A lone tryptophan on a strand, beside a site otherwise built from helices, marked the surface of the toxin ParE1/3/4 from Sphaerotilaceae against which a nanobody was designed.

Target sequence: MSARQLDWRIQAVESLRVILEHIGEHNLDAAKELFGEICKRLKLVTDFPNLYRASERVEGLREIVVTANYVVPYRITPDAVQVVDIVHARRNWPDPSASALAS

Starting nanobody: QVQLVETGGGLVQAGGSLRLSCVASGGTSSIYDMGWFRQAPGKERDFVAGIYIGIDYTYYQDSVKGRFTISRDNAKNTVYLQMNSLKPEDTAVYYCKADILGSSSSGDSGEVWGRGTLVTVSS

In silico complex, binder last:
């Protein structure tokens, strides 16, 4: 029985929208495939929140490696799995100039 | 099992408007993407508009941008296609499609199609 809901932080929605728009301008099928893979793994996390590794970068978060290019950091709360962001795997995350990623 | 039923097709004069509806039923929590495709006689089925479920991001074929709007009513499990400024070349059977998570143990995404609804735009 799944007890947790999926909760998208605004930053995560904005990041994913930019990624999907960029990919989709060149290959709509690739954009849809990426989104499907992200959703599939997030659905698993709502049932098995500890399925993916703990983040070595931000305490309290876990990370899904979707492809060689993308990582999905998330937080577990009693009621939800919170999608914190969608980041490119080679980017320096969290951005030192950005505040409050963990909030 | 997810099932899709389209309504709203019909005959309309060029320049007119129609709103199509696609009602999803069954295991709808597994749907991650919904959209509309169309097939004119003698042509392949072409993408029209889509929406990524969960983040509500809409996307369109270039030929319909500015004229067609896809939207979703989450409470009713319904996706709409508002078609404005219709042209004779928009005449086609319009199909609703849903992409489904986890319907296969192989990890492949499933897809479900509606039966289609005919839109005829007269000149």

All structures and binding changes were computed, and none was confirmed by measurement. Residues were numbered sequentially along each chain, without an antibody numbering scheme. Each candidate carried one binder mutation and was compared with the parent sequence, the best design up to that point, which was kept unless a replacement is noted.

## Candidate 1

After mutation of isoleucine 55 to leucine, the binder was predicted to bind far more loosely. In CDR2, Ile55 had packed against the target's Trp8, Val13, Leu16 and Phe35. Leucine gained a backbone hydrogen bond to Arg17 but lost Val13, suggesting that this hydrophobic pocket was sensitive to side-chain branching.

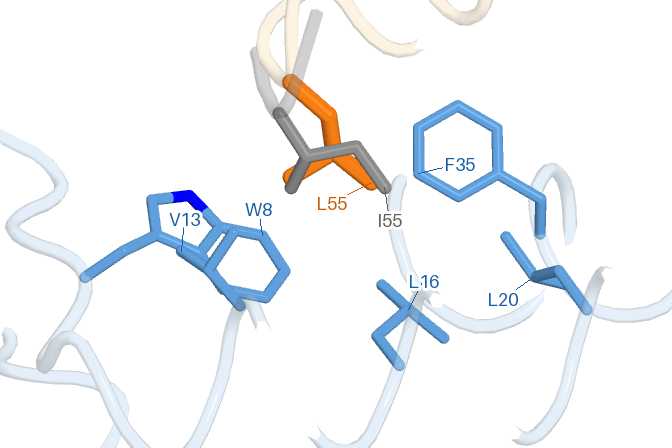
Isoleucine 55 (old side chain, gray) to leucine (new, orange), with target Trp8, Val13, Leu16 and Phe35 (blue). Here and below, any dashes link polar atoms that lie close in one sampled model; the description keeps to bonds found in a majority of the models.

## Candidate 2

Following isoleucine 55 to tryptophan, the target was expected to be bound far worse than by the parent sequence. No reliable bound arrangement emerged, possibly because the large indole ring could not fit where isoleucine had sat.

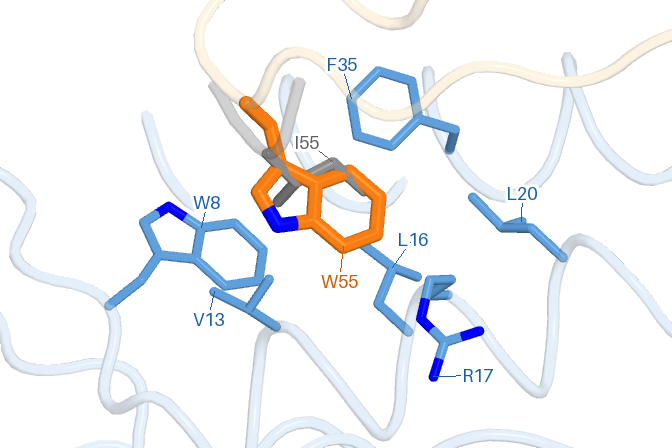
Isoleucine 55 to tryptophan, with target Trp8, Val13, Leu16 and Phe35.

## Candidate 3

Predicted affinity following tyrosine 32 to glutamate turned out lower. This CDR1 ring had covered target Phe35, Gly36 and Cys39, whereas glutamate reached only Phe35. A smaller, charged side chain was probably a poor cover for this nonpolar patch.

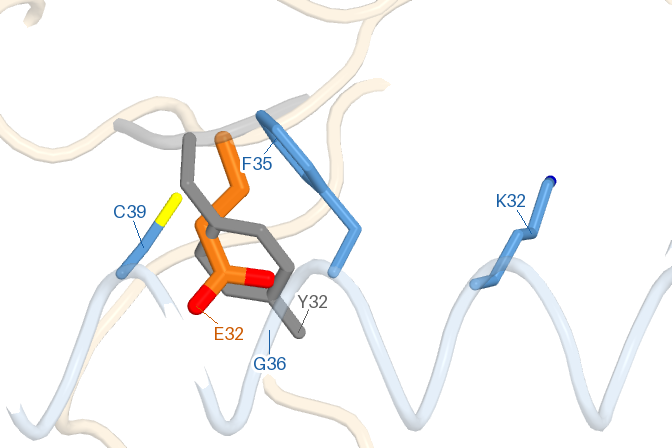
Tyrosine 32 to glutamate, with target Phe35, Gly36 and Cys39.

## Candidate 4

The glycine 54 to leucine form performed on a par with the parent sequence in the predictions. Glycine, in CDR2, had only grazed target Trp8. Leucine lay against Cys39 instead, while binder Leu101 lost contact with target Lys43.

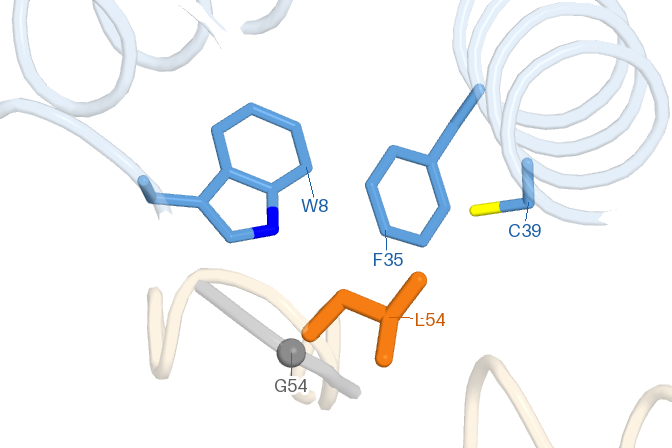
Glycine 54 to leucine, with target Trp8, Phe35 and Cys39.

## Candidate 5

The modelled grip of the tyrosine 52 to glutamate variant was far looser than before. Tyr52, in CDR2, had rested on target Leu20, Lys32 and Phe35, and the variant could not be placed with confidence. Losing the ring and putting a charge against hydrophobic residues probably outweighed any attraction to Lys32.

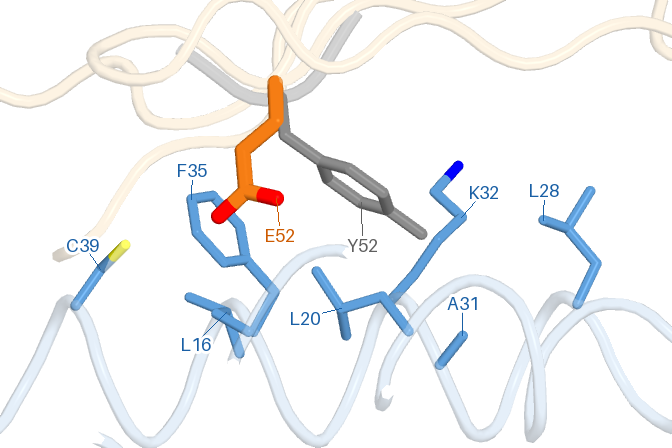
Tyrosine 52 to glutamate, overlaid on the parent's pose, with target Leu20, Lys32 and Phe35.

## Candidate 6

Glutamate 111 to aspartate was predicted to be neutral for binding. Neither acid held a lasting target contact from this CDR3 position. Binder Leu101 again lost target Lys43, with no apparent cost.

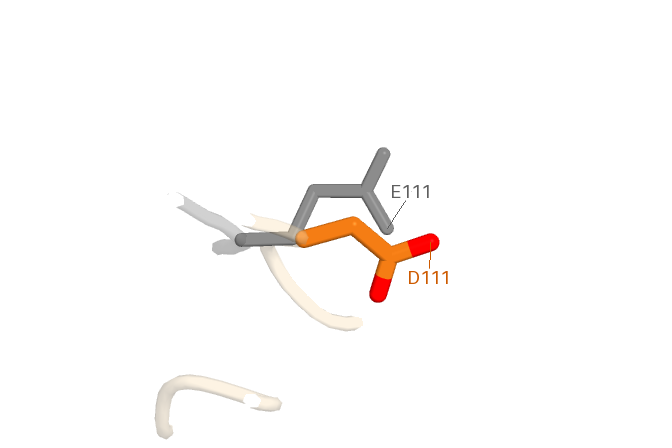
Glutamate 111 to aspartate, with no target residue near enough to draw.

## Candidate 7

After serine 109 to lysine, the binder was predicted to bind more tightly, and this candidate became the parent sequence. The CDR3 serine had made no stable contact, and lysine only brushed target Glu33, while binder Leu101 lost target Lys43. These contacts explained little, but attraction to the acidic Glu33 and nearby Glu37 was a plausible cause.

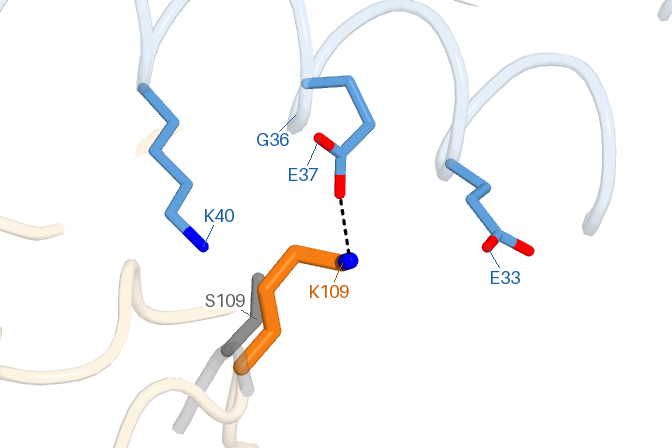
Serine 109 to lysine, with target Glu33, Gly36, Glu37 and Lys40.

## Candidate 8

Following tyrosine 59 to tryptophan, the target was expected to be bound worse than by the parent sequence. The larger CDR2 ring kept tyrosine's contact with target Leu28 and added Lys32. The contacts did not explain the decline, and more contact was evidently no guarantee of a better fit.

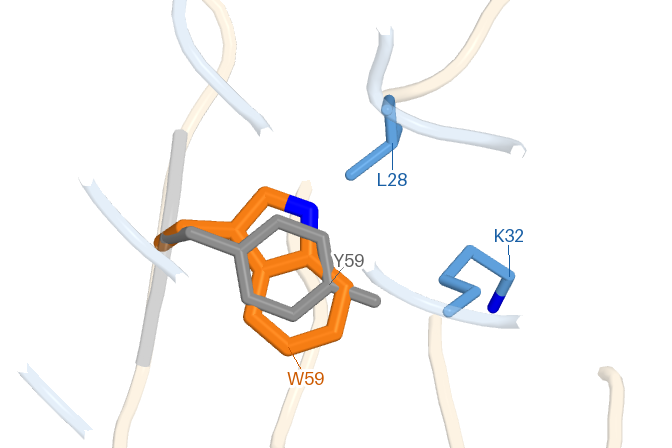
Tyrosine 59 to tryptophan, with target Leu28 and Lys32.

## Candidate 9

Computed affinity following aspartate 56 to tyrosine was essentially unchanged. This CDR2 position, previously without a steady contact, formed a backbone hydrogen bond to target Arg17, as did binder Ile55, and binder Lys109 settled against target Gly36. The backbone bonds did not directly involve the new ring.

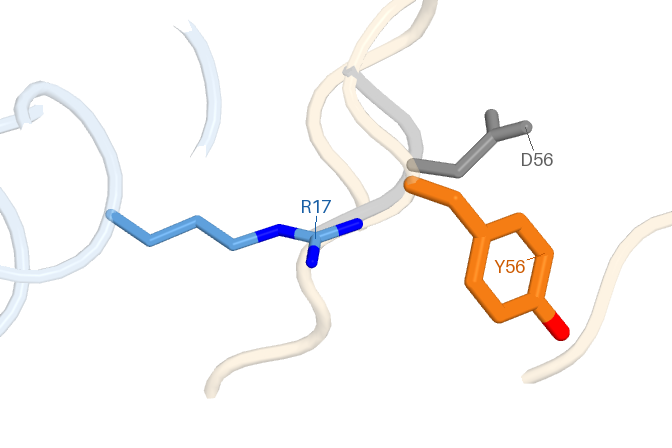
Aspartate 56 to tyrosine, with target Arg17.

## Candidate 10

In the predictions, the tyrosine 52 to phenylalanine form matched the parent sequence. The ring still met target Leu20, Lys32 and Phe35, suggesting that the hydroxyl was dispensable. Binder Asp33 and Asp99 lost their salt bridges to target Lys32, while binder Ile55, Tyr57 and Tyr59 gained contacts with target Arg17, Glu21 and Lys32, respectively.

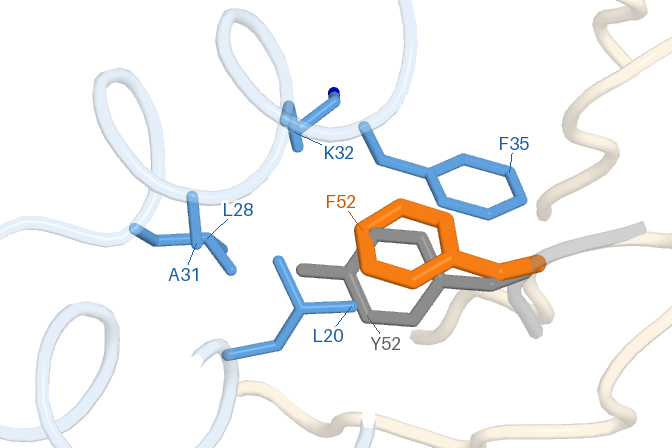
Tyrosine 52 to phenylalanine, with target Leu20, Lys32 and Phe35.

## Candidate 11

The predicted grip of the tyrosine 52 to leucine variant was looser than before. Leucine kept target Phe35 but lost Leu20 and Lys32, although binder Ile55 and Tyr59 gained the same contacts as in the previous candidate. Hydrophobicity alone seemed insufficient here without the reach of an aromatic ring.

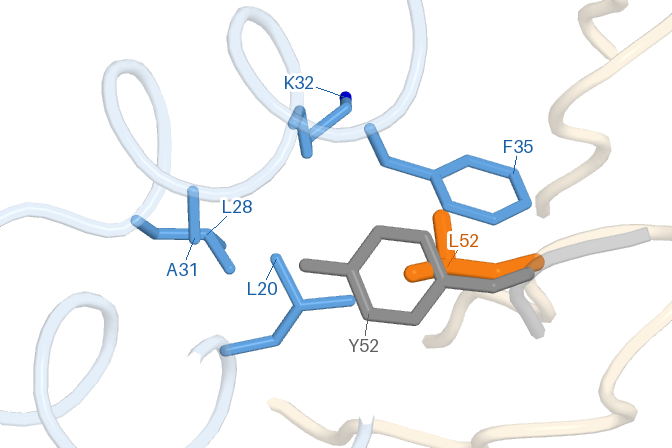
Tyrosine 52 to leucine, with target Leu20, Lys32 and Phe35.

## Candidate 12

Aspartate 99 to serine was computed to be neutral for binding, although it removed a CDR3 salt bridge to target Lys32 and supplied no replacement. That bridge may have been worth little, since binder Asp33 also paired with this lysine.

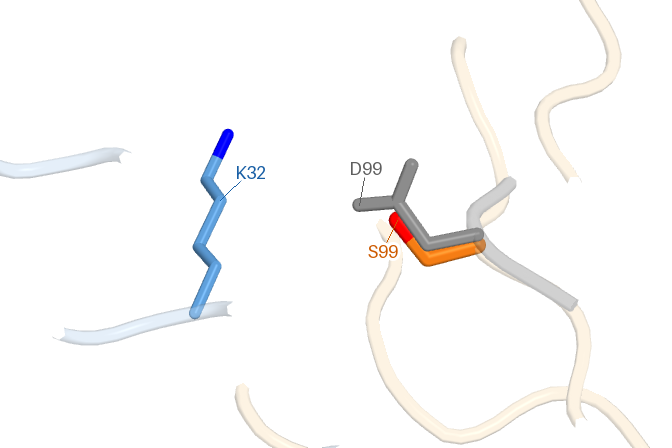
Aspartate 99 to serine, with target Lys32.

## Candidate 13

After aspartate 108 to serine, the binder was expected to bind as before. Neither side chain engaged the target consistently from this CDR3 position, so the lost charge appeared unimportant.

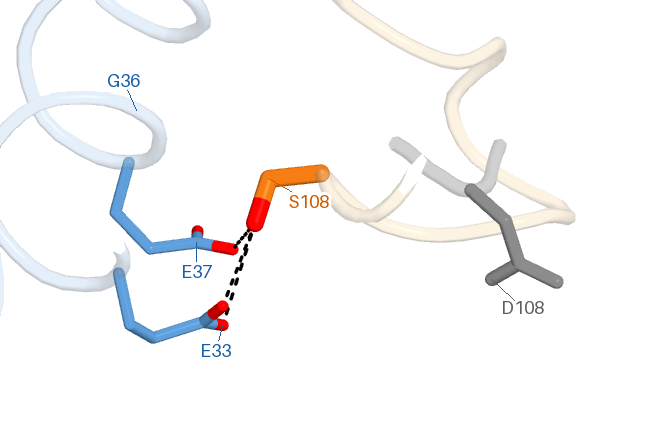
Aspartate 108 to serine, with the old binder overlaid on the new pose, beside target Glu33, Gly36 and Glu37.

## Candidate 14

Following tyrosine 57 to histidine, the target was predicted to be bound better, and this candidate became the parent sequence. In the preceding parent, the CDR2 tyrosine had packed only against target Arg17. Histidine preserved that contact and added a hydrogen bond to Glu21, so its compact, polar ring probably suited this charged pair better.

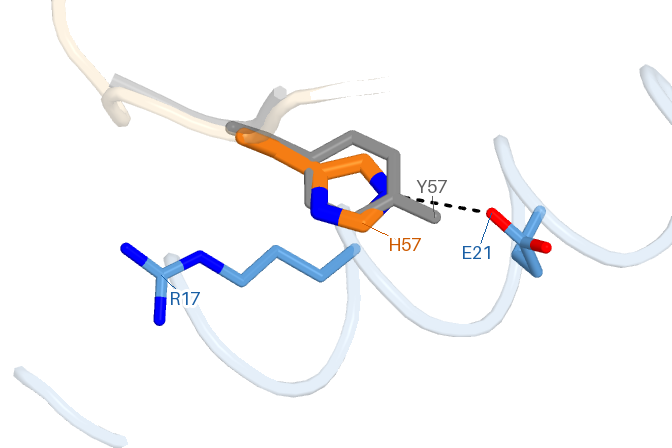
Tyrosine 57 to histidine, with target Arg17 and Glu21.

## Candidate 15

Modelled affinity following lysine 97 to tyrosine stayed about level. The CDR3 lysine had placed a positive charge near target Lys32, and tyrosine replaced this with a hydrogen bond. The contacts did not reveal why such an apparently favorable exchange brought no gain.

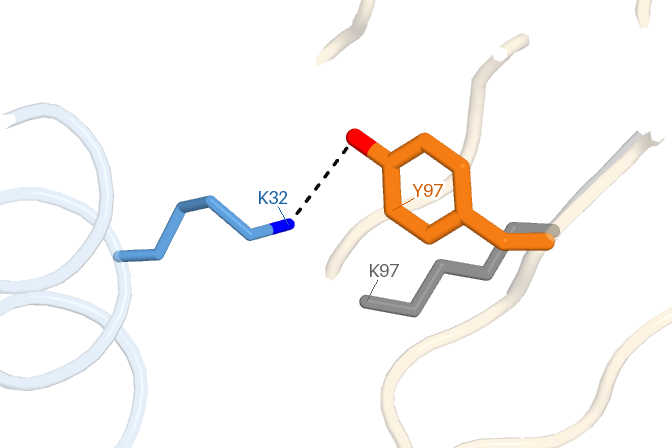
Lysine 97 to tyrosine, with target Lys32.

## Candidate 16

The aspartate 108 to serine form, now made in the parent sequence carrying His57, was again predicted to perform on a par with its parent. As earlier, neither residue kept a target contact.

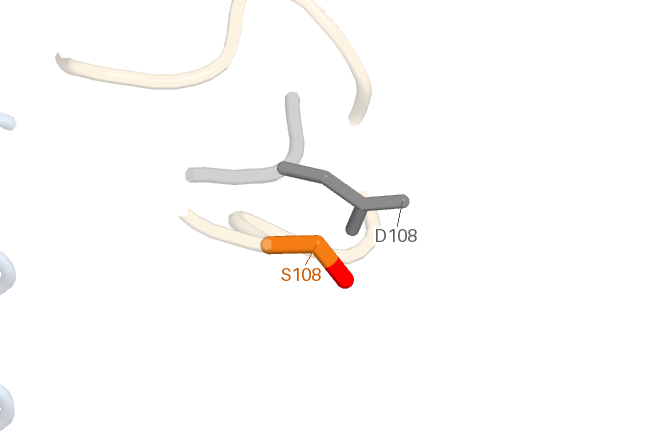
Aspartate 108 to serine, with the old binder overlaid on the new pose and no target residue near enough to draw.

## Candidate 17

The computed grip of the glycine 54 to alanine variant was tighter than before, and it became the parent sequence. Alanine packed against target Trp8, which glycine had scarcely reached. Binder Ile55 also gained packing on target Arg17, and binder Tyr59 a hydrogen bond to target Lys32. A methyl group probably fitted a small gap beside Trp8, whereas the longer leucine had met Cys39 without benefit.

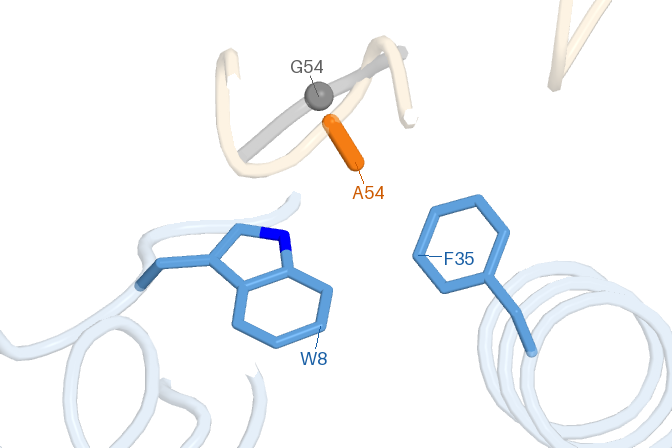
Glycine 54 to alanine, with target Trp8 and Phe35.

## Candidate 18

Glycine 107 to tyrosine was expected to be neutral for binding. The CDR3 glycine had only skimmed target Lys40, while tyrosine lay against Lys43, Leu44 and Asp47 and hydrogen-bonded to Asp47. Lost loop flexibility may have offset these additions, but the contacts alone gave no explanation.

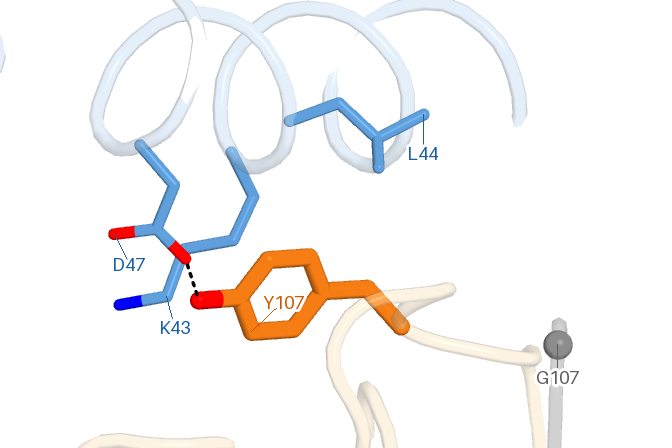
Glycine 107 to tyrosine, with the old binder overlaid on the new pose, beside target Lys43, Leu44 and Asp47.

## Candidate 19

After isoleucine 55 to methionine, the binder was predicted to bind far more loosely. Methionine retained packing on target Trp8, Leu16, Arg17 and Phe35 and reached Leu20, but lost Val13 and the backbone hydrogen bond to Arg17. Leucine had also lost Val13, suggesting that the pocket favored isoleucine's compact, beta-branched shape.

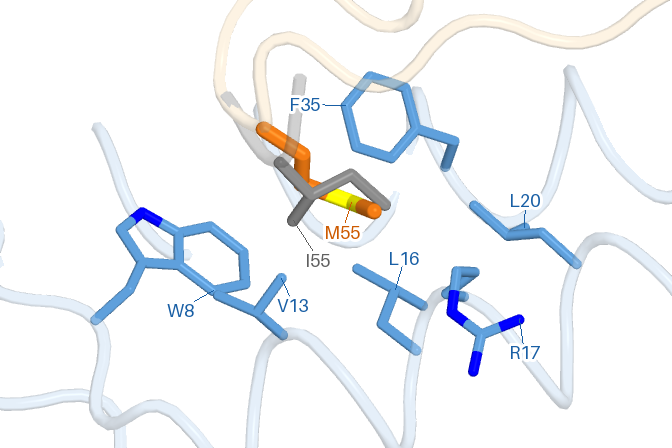
Isoleucine 55 to methionine, with target Trp8, Val13, Leu16, Arg17, Leu20 and Phe35.

## Final design and site preferences

The best design was candidate 17, which combined serine 109 to lysine, tyrosine 57 to histidine and glycine 54 to alanine. It was predicted to bind far better than the starting nanobody, with a confidently modelled interface.

Final nanobody: QVQLVETGGGLVQAGGSLRLSCVASGGTSSIYDMGWFRQAPGKERDFVAGIYIAIDHTYYQDSVKGRFTISRDNAKNTVYLQMNSLKPEDTAVYYCKADILGSSSSGDKGEVWGRGTLVTVSS

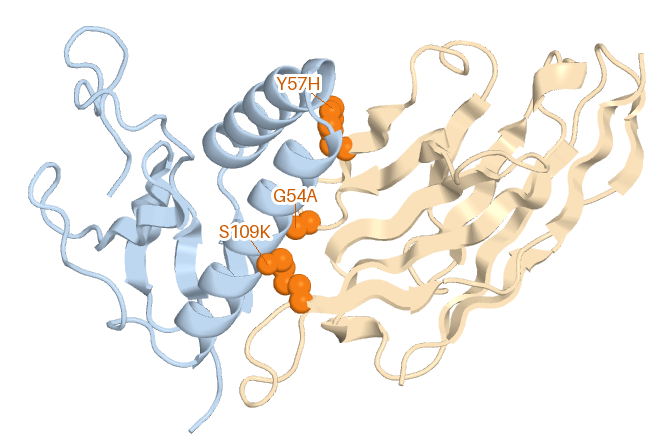
The final complex, with the target in pale blue, the binder in pale orange and the mutated side chains as orange spheres.

The predictions favored a closely fitted hydrophobic core around target Phe35. On the binder, this meant isoleucine at 55 against target Trp8, Val13 and Leu16, tyrosine or phenylalanine at 52 over target Leu20 and Lys32, tyrosine at 32 across target Gly36 and Cys39, and a small alanine at 54 beside target Trp8.

Around that core, they favored histidine at binder position 57, hydrogen-bonded to target Glu21, and lysine at 109, which formed salt bridges with target Glu33 and Glu37 in the final model. Tyrosine was preferred to tryptophan at 59, on target Leu28. Binder Phe47, Asp33 and Leu101 also contacted the target but were never mutated.

The changes to avoid, according to the predictions, were leucine, methionine or tryptophan at 55, glutamate at 32 or 52, leucine at 52 and tryptophan at 59. The mutations tried at binder positions 56, 97, 99, 107, 108 and 111 made little predicted difference, even where they added or removed contacts.